# Designing a minibinder against a MarR family regulator

The target is a MarR family transcriptional regulator from Eubacteriales.

Target sequence: MHFARYGLSSAKFNALIHLYMAGDRGLTQSELGNKVMVSRPTISGLIERLEKEDLVLRNTDPADKRVFRVCLTNRAFVLMHAFLPVHNDYMHKVMLTLDRHEKEALISLLEKIKKGLERV

Starting binder sequence: MTEEKAREDMRTVSDVLAGLGVKSQEVAWAVFAVVFDVYEEDNPEEASDELFTRMSVEGMDYFASLQ

In silico complex, binder last:
């Protein structure tokens, strides 16, 4: 996967992109784990690794000091801001394998599959 | 394709993938890119990296909610 060239695993990218979109508020560990679709032990370990790499930090929640919110460091924000155009361009180039008609057909076929799933 | 339709199609992608037992966020992101490419072709002046990222994260949040 193209993430490895940037020192990213798929799990790291998913965590960082959700934190990037969350902005200064950040996300609780529970919220982040739900968005990355991993178990609580897995997300806890990922956060510890990201913290060790100076990519995230923990802040107390102003509303409840016993709750930590995970936020991007400035270094991670700069990294993600620089990386996202590269990621998006990569995805676009991969999809050039399909022409416009094929892309529309794929979407239409997914709609048919959705209807099939609803009937069973 | 309108912006509203593109978001709807990304929800359809999520519904199908989740319904088939696919959990891979990478696969979901790739298929969201198909939807956005169609949108961008129809709306080259409105399309941007920021919009693609925002729509894809919205689609991913929905995909995760189905798990």
């Amino acid at each position: 996967m193209h993430f490895a060239r940037y020192g990213l695993s798929s799990a790291k990218f998913n965590a960082l992109i959700h934190l990037y979109m969350a902005g200064d508020r950040g996300l609780t560990q529970s919220e982040l784990g739900n968005k990355v679709m991993v178990s609580r032990p897995t997300i806890s370990g990922l956060i510890e690794r990201l913290e060790k790499e100076d990519l995230v930090l923990r802040n107390t929640d102003p509303a409840d000091k016993r709750v930590f919110r995970v936020c991007l460091t400035n270094r991670a924000f700069v990294l993600m801001h620089a990386f996202l155009p590269v990621h998006n361009d990569y995805m676009h180039k991969v999809m050039l394998t399909l022409d416009r008609h094929e892309k529309e057909a794929l979407i239409s076929l997914l709609e048919k599959i959705k209807k099939g799933l609803e009937r069973v | 394709m309108t912006e509203e339709k593109a978001r709807e199609d990304m929800r359809t992608v999520s519904d199908v993938l989740a319904g088939l037992g696919v959990k891979s966020q990478e696969v979901a992101w790739a298929v969201f890119a198909v939807v956005f490419d169609v949108y961008e072709e129809d709306n080259p002046e409105e399309a941007s990296d920021e919009l693609f990222t925002r729509m894809s994260v919205e689609g991913m949040d929905y995909f995760a909610s189905l798990q």

All structures and effects on binding described here are computed predictions, untested by experiment.

## Binder helices 1 and 2

Problem: Give a verdict on the binder substitutions E26Q/V38Y: tighter, looser or the same predicted binding?

Solution: Looser. In helix 2, E26 hydrogen-bonds to target S10 and touches M1, whereas Q26 finds no steady partner. Y38 keeps valine's contacts with target R100, K103 and E104, adding I107 and a hydrogen bond to E104. Either substitution could be responsible. The starting sequence remains the working design.

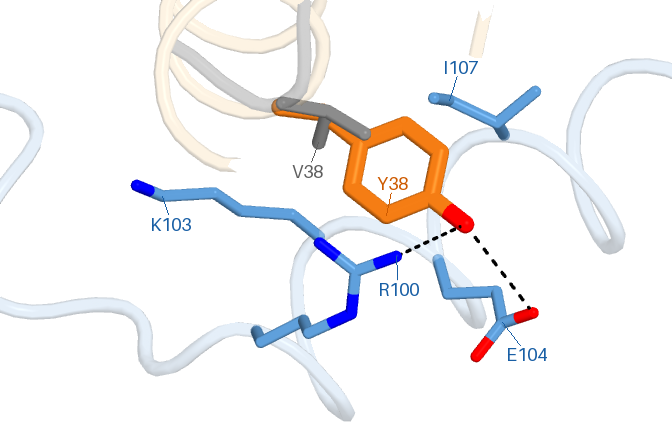
V38Y beside target R100, K103, E104 and I107, with the old side chain gray, the new one orange and target residues blue. Here and below, any dashes link polar atoms that lie close in one sampled model; the text goes by what most predictions agree on, which may be fewer bonds.

Problem: Relative to the working design, would D9S be expected to raise or lower binding?

Solution: Neither; it likely changes little. In helix 1, D9 rests against target I107, close to the like-charged E111. Serine removes the charge but only grazes both residues, so reduced repulsion may offset lost contact. D9 stays.

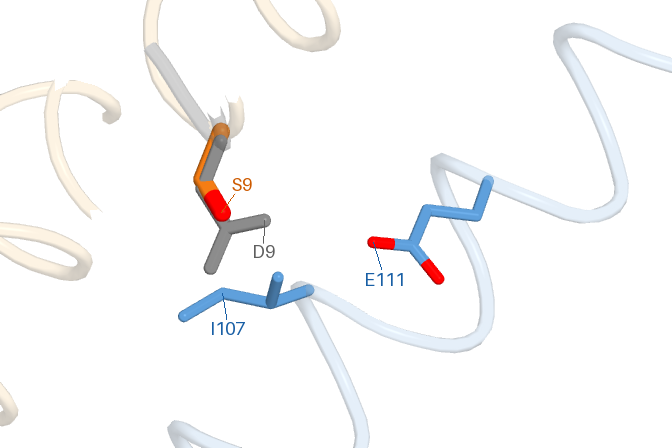
D9S with target I107 and E111.

Problem: If the W29L mutant were built, would it be expected to outbind the working design?

Solution: Probably not; they would be about even. In helix 2, W29 lies against target F13, H87 and M91 and hydrogen-bonds to H87. The smaller leucine only brushes target N14 and M91, while binder M60 gains contact with target H18. The contacts do not explain why losing the ring costs so little. W29 stays.

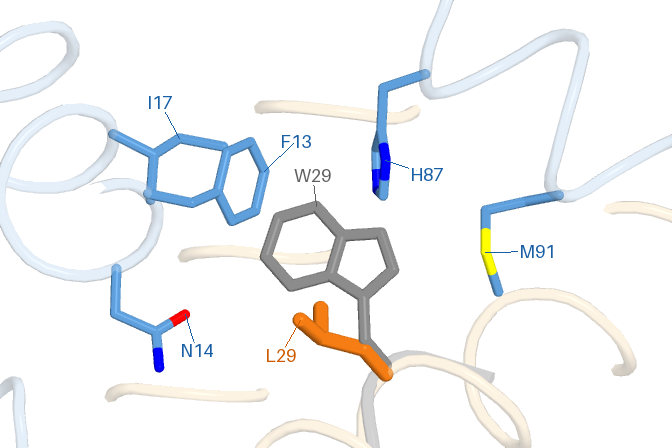
W29L among target F13, N14, I17, H87 and M91.

Problem: True or false: V38E is predicted to cost the binder some binding.

Solution: True, and the predicted loss is large. V38 sits against target R100, K103 and E104, while glutamate hardly engages this patch. Its charge may be unwelcome beside target E104. Elsewhere, binder Q25 and E26 lose hydrogen bonds to the target's K35 backbone and S10, respectively. Valine is retained.

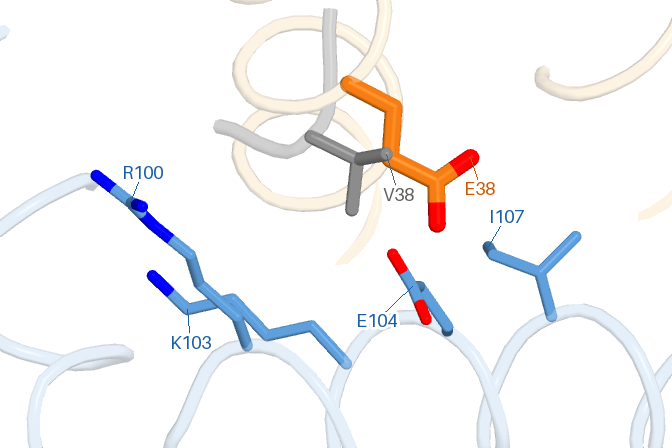
V38E with target R100, K103, E104 and I107.

## Binder helix 3

Problem: What is your verdict on T53V: tighter, looser or the same modeled binding?

Solution: About the same. Valine resembles threonine in shape, keeping target I17 and L84 and adding M21, but lacks the hydroxyl that bonds to target N88. Nonpolar contact may compensate. Binder W29 also shifts its hydrogen bond from target H87 to N14. T53 stays.

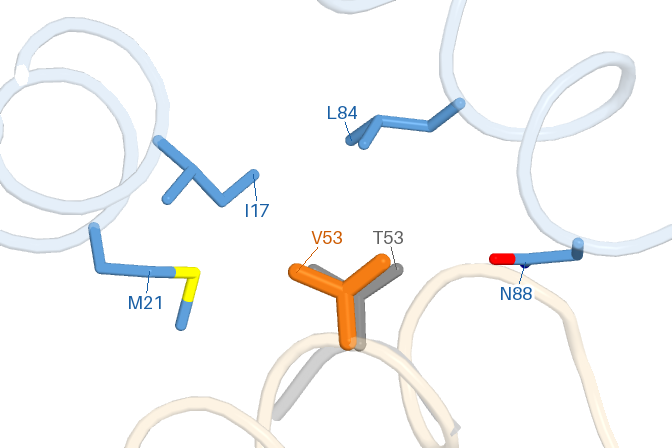
T53V with target I17, M21, L84 and N88.

Problem: Should M60L raise or lower predicted binding relative to the working design?

Solution: Raise it, most likely. Both side chains only skim target H18, so direct contact does not explain the gain. Binder W29 picks up target I17, while the hydrogen bonds from binder Q25 to target N14 and from binder W29 to target H87 disappear. The less flexible leucine may help settle the binder's helices. M60L joins the working design.

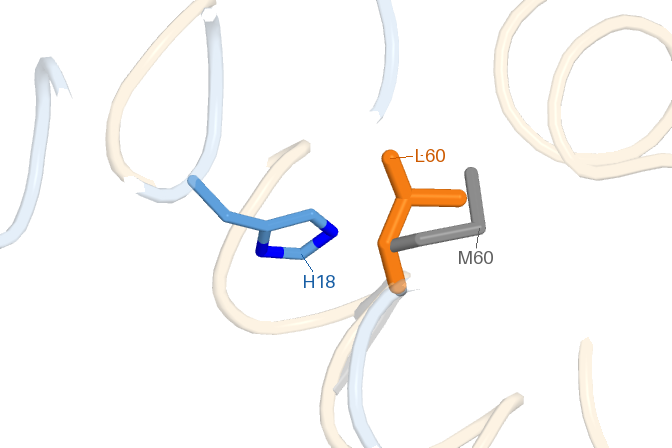
M60L beside target H18.

## Around target I107, N14 and M37

Problem: Built on this working design, would D9S be expected to bind better?

Solution: Probably not; the two come out even. Serine again trades aspartate's contact with target I107 for a faint touch on I107 and E111, suggesting that this contact contributes little. D9 remains.

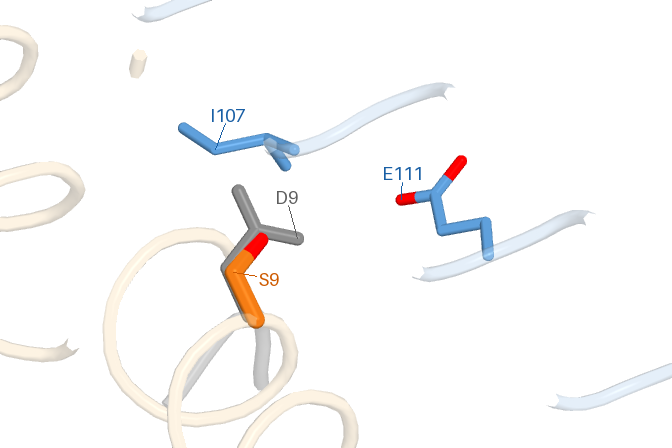
D9S near target I107 and E111.

Problem: True or false: Q25T would weaken modeled binding.

Solution: False; predicted binding is retained. Early in helix 2, Q25 contacts target N14 and M37 and hydrogen-bonds to H18 and the K35 backbone. The shorter threonine reaches only target N14, but hydrogen-bonds to it, which may be enough. Q25 stays.

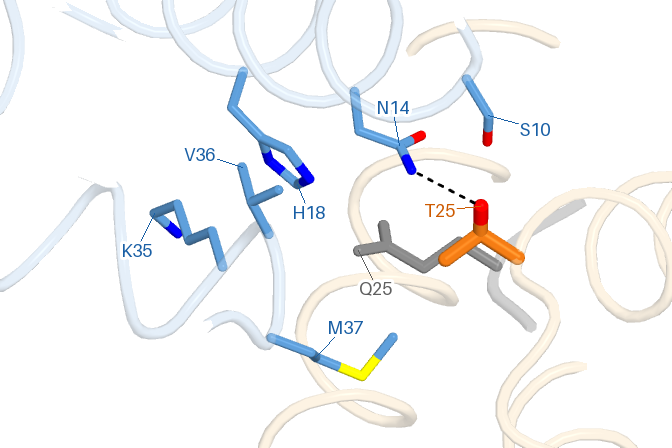
Q25T among target S10, N14, H18, K35, V36 and M37.

Problem: Give a verdict on L60Y: is computed binding tighter, looser or the same?

Solution: Looser. Where leucine scarcely meets target H18, tyrosine presses against H18 and N14 and hydrogen-bonds to N14. However, binder Q25 loses its hold on target M37 and the K35 backbone. The bulky ring may displace interactions worth more than those it adds. L60 is kept.

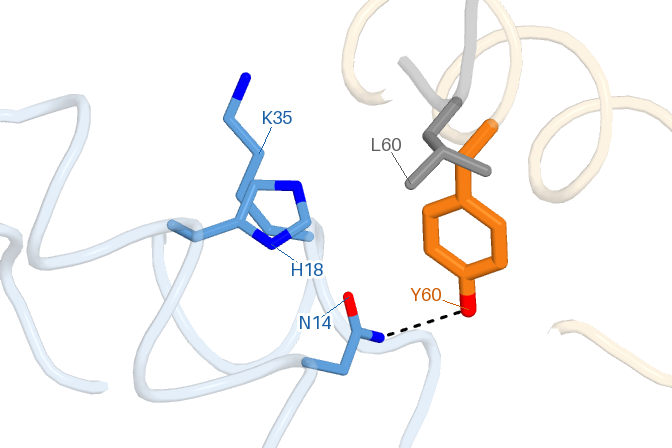
L60Y with target N14, H18 and K35.

Problem: Would K23R/V31L be expected to raise or lower binding?

Solution: Raise it, most likely. In the binder loop before helix 2, K23 only grazes target M37, whereas arginine's longer side chain hydrogen-bonds to its backbone. Binder position 31 stays marginal, brushing target L110 as valine and L106 as leucine. Binder Q25 moves its hydrogen bond from the backbone of target K35 to that of V36. This mutant cannot separate the two substitutions, and both enter the working design.

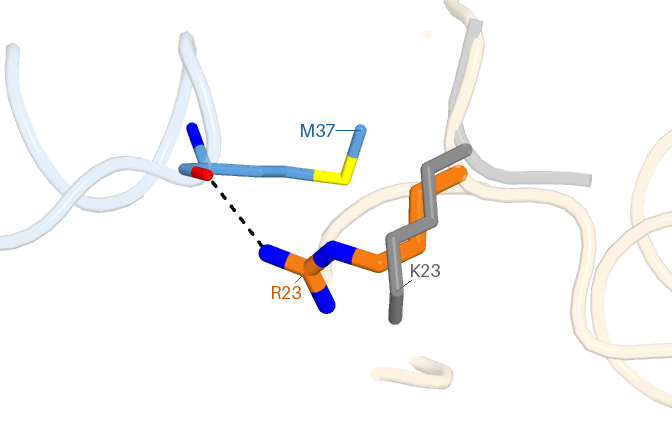
K23R beside target M37.

Problem: Assuming D9S were added now, would the mutant beat the working design in predicted binding?

Solution: Probably not; they would be level. The small, neutral serine once more loosens the contact with target I107 and barely reaches E111, with no apparent consequence. It is not carried forward.

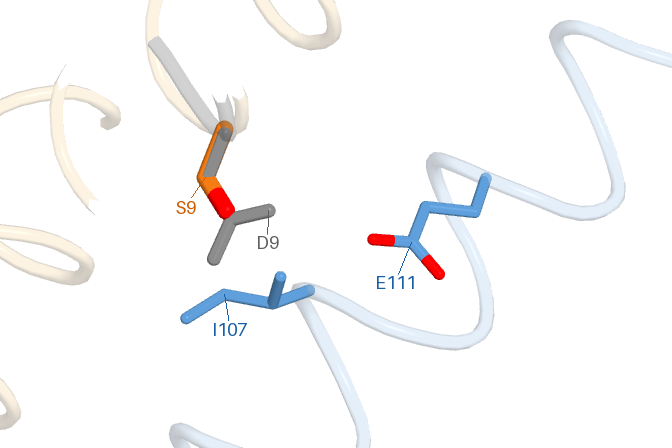
D9S alongside target I107 and E111.

Problem: True or false: D9S/R23K is expected to give up some binding.

Solution: False; modeled binding holds. S9 loosens contact with target I107, K23 loses the hydrogen bond to the target M37 backbone, and binder W29 leaves target I17. Since D9S alone is neutral, the arginine's bond appears dispensable. That hints at a role for V31L in the earlier gain, though it is not tested alone. The working design keeps D9 and R23.

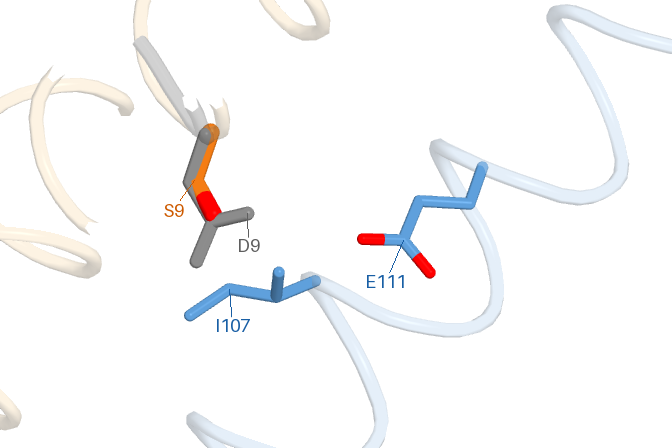
D9S shown with target I107 and E111.

## Helix 3 against target H18, M21 and K35

Problem: Your verdict on D61P: tighter, looser or the same predicted binding?

Solution: Much looser. D61 forms a salt bridge with target K35, while proline makes only glancing contact with K35 and M37. Proline also lacks the backbone NH that a helix needs, so it may distort helix 3. Consistent with a wider disturbance, binder Q25 loses target V36 and M37, and binder E26 loses its hydrogen bond to target S10. D61 stays.

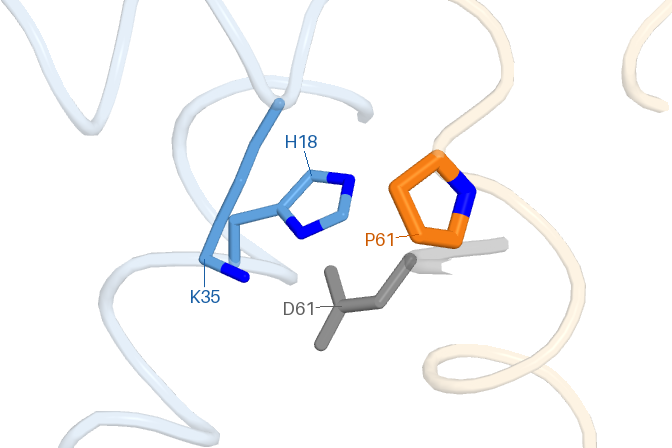
D61P with target H18 and K35.

Problem: Relative to the working design, is V57W predicted to raise or lower binding?

Solution: Neither, most likely. V57 lies against target I17 and M21. Tryptophan keeps M21 and exchanges I17 for contact and a hydrogen bond with target H18. The site seems to accommodate a large ring without rewarding it, and valine remains.

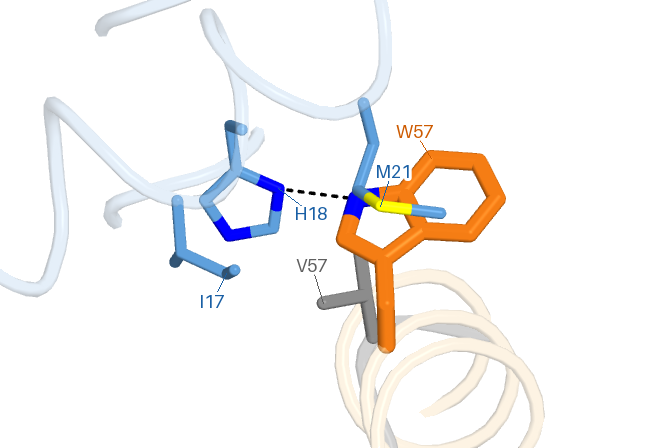
V57W with target I17, H18 and M21.

## Along target M95 to K114

Problem: If V34A were built, would it be expected to outbind the working design?

Solution: Most likely, yes. In helix 2, V34 touches target M95, K103, L106 and I107, and alanine keeps only M95. Yet binder A33 and F36 now reach target H92, although binder W29 leaves target I17 and the binder D49 backbone loses its bond to target N88. A smaller, helix-favoring residue may let helix 2 seat more closely. V34A is carried forward.

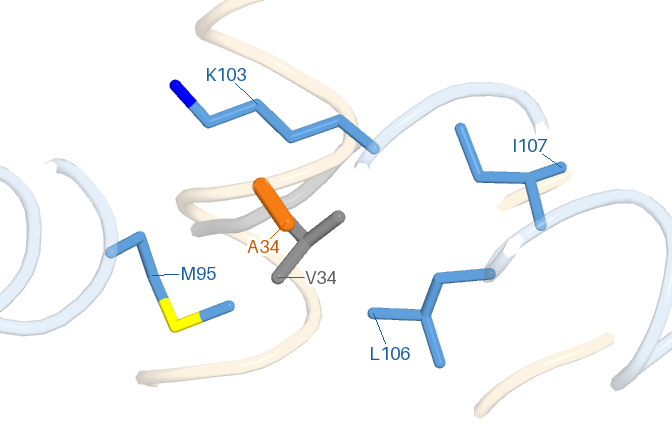
V34A among target M95, K103, L106 and I107.

Problem: True or false: D15E would reduce computed binding.

Solution: False; it is predicted to stay about the same. Either acid at this helix 1 position rests on target K114 and forms a salt bridge with it. The longer glutamate also approaches the like-charged target E118, without evident net cost. D15 stays.

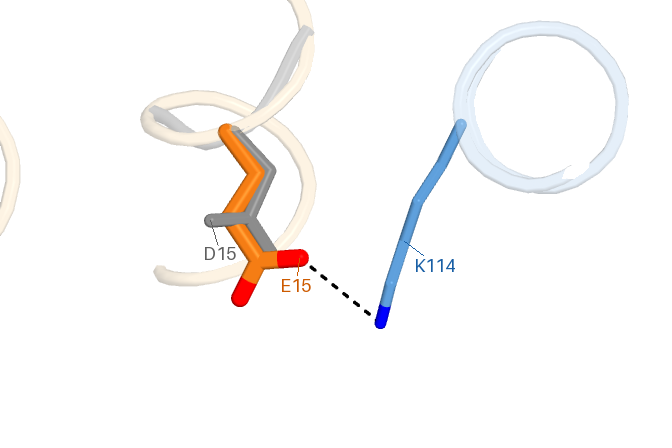
D15E beside target K114.

Problem: Give a verdict on A34L/D42P: tighter, looser or the same modeled binding?

Solution: Looser. L34 adds target K103, L106 and I107 to alanine's M95 contact, but binder A33 loses target H92, as though bulk props the helix away. P42 gives up aspartate's salt bridge with target R100 and may disturb the end of helix 2. Either substitution could account for the result, and neither is kept.

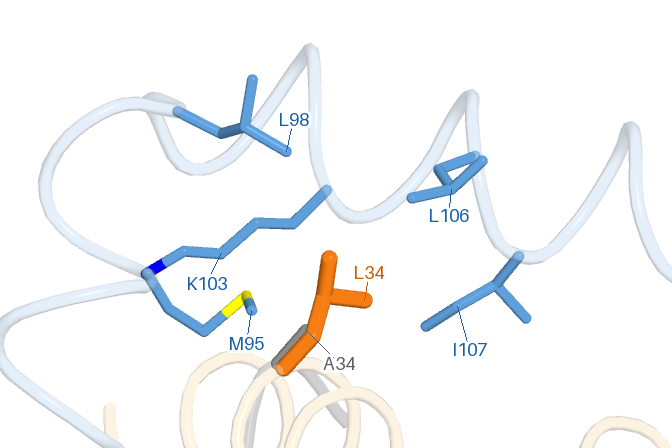
A34L among target M95, L98, K103, L106 and I107.

## What this target wants from a binder

The best design carries K23R/V31L/V34A/M60L and is predicted to bind far better than the start.

Final binder sequence: MTEEKAREDMRTVSDVLAGLGVRSQEVAWALFAAVFDVYEEDNPEEASDELFTRMSVEGLDYFASLQ

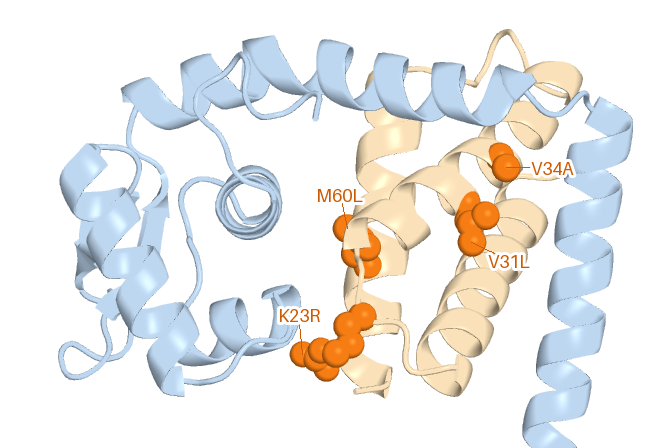
The final complex, with the target pale blue, the binder pale orange and side chains that differ from the start as orange spheres.

In the models, binder helix 2 carries much of the interface. The predictions favor a small alanine at 34 against target M95, with binder A33 and F36 reaching target H92, and a compact, nonpolar valine at 38. Binder W29 covers target F13, H87 and M91, though leucine is tolerated there. On either side, binder V16 meets target L110 and I113, and binder V57 meets target I17 and M21.

The favored design also pairs acids with the target's basic residues: binder D15 with K114, D37 with K103, E41 and D42 with R100, and D61 with K35. At the margins of contact, the predictions prefer leucine at binder position 60 and the R23/L31 pair, although lysine at 23 appears to serve as well. Binder positions 9, 15, 25, 53 and 57 accept the alternatives tried without benefit.

The predictions argue against glutamate at binder position 38, tyrosine at 60 and proline at 61, and against the pairs E26Q/V38Y and A34L/D42P. Overall, they seem to favor side chains that let intact helices sit close to the target over larger ones that simply touch more of it.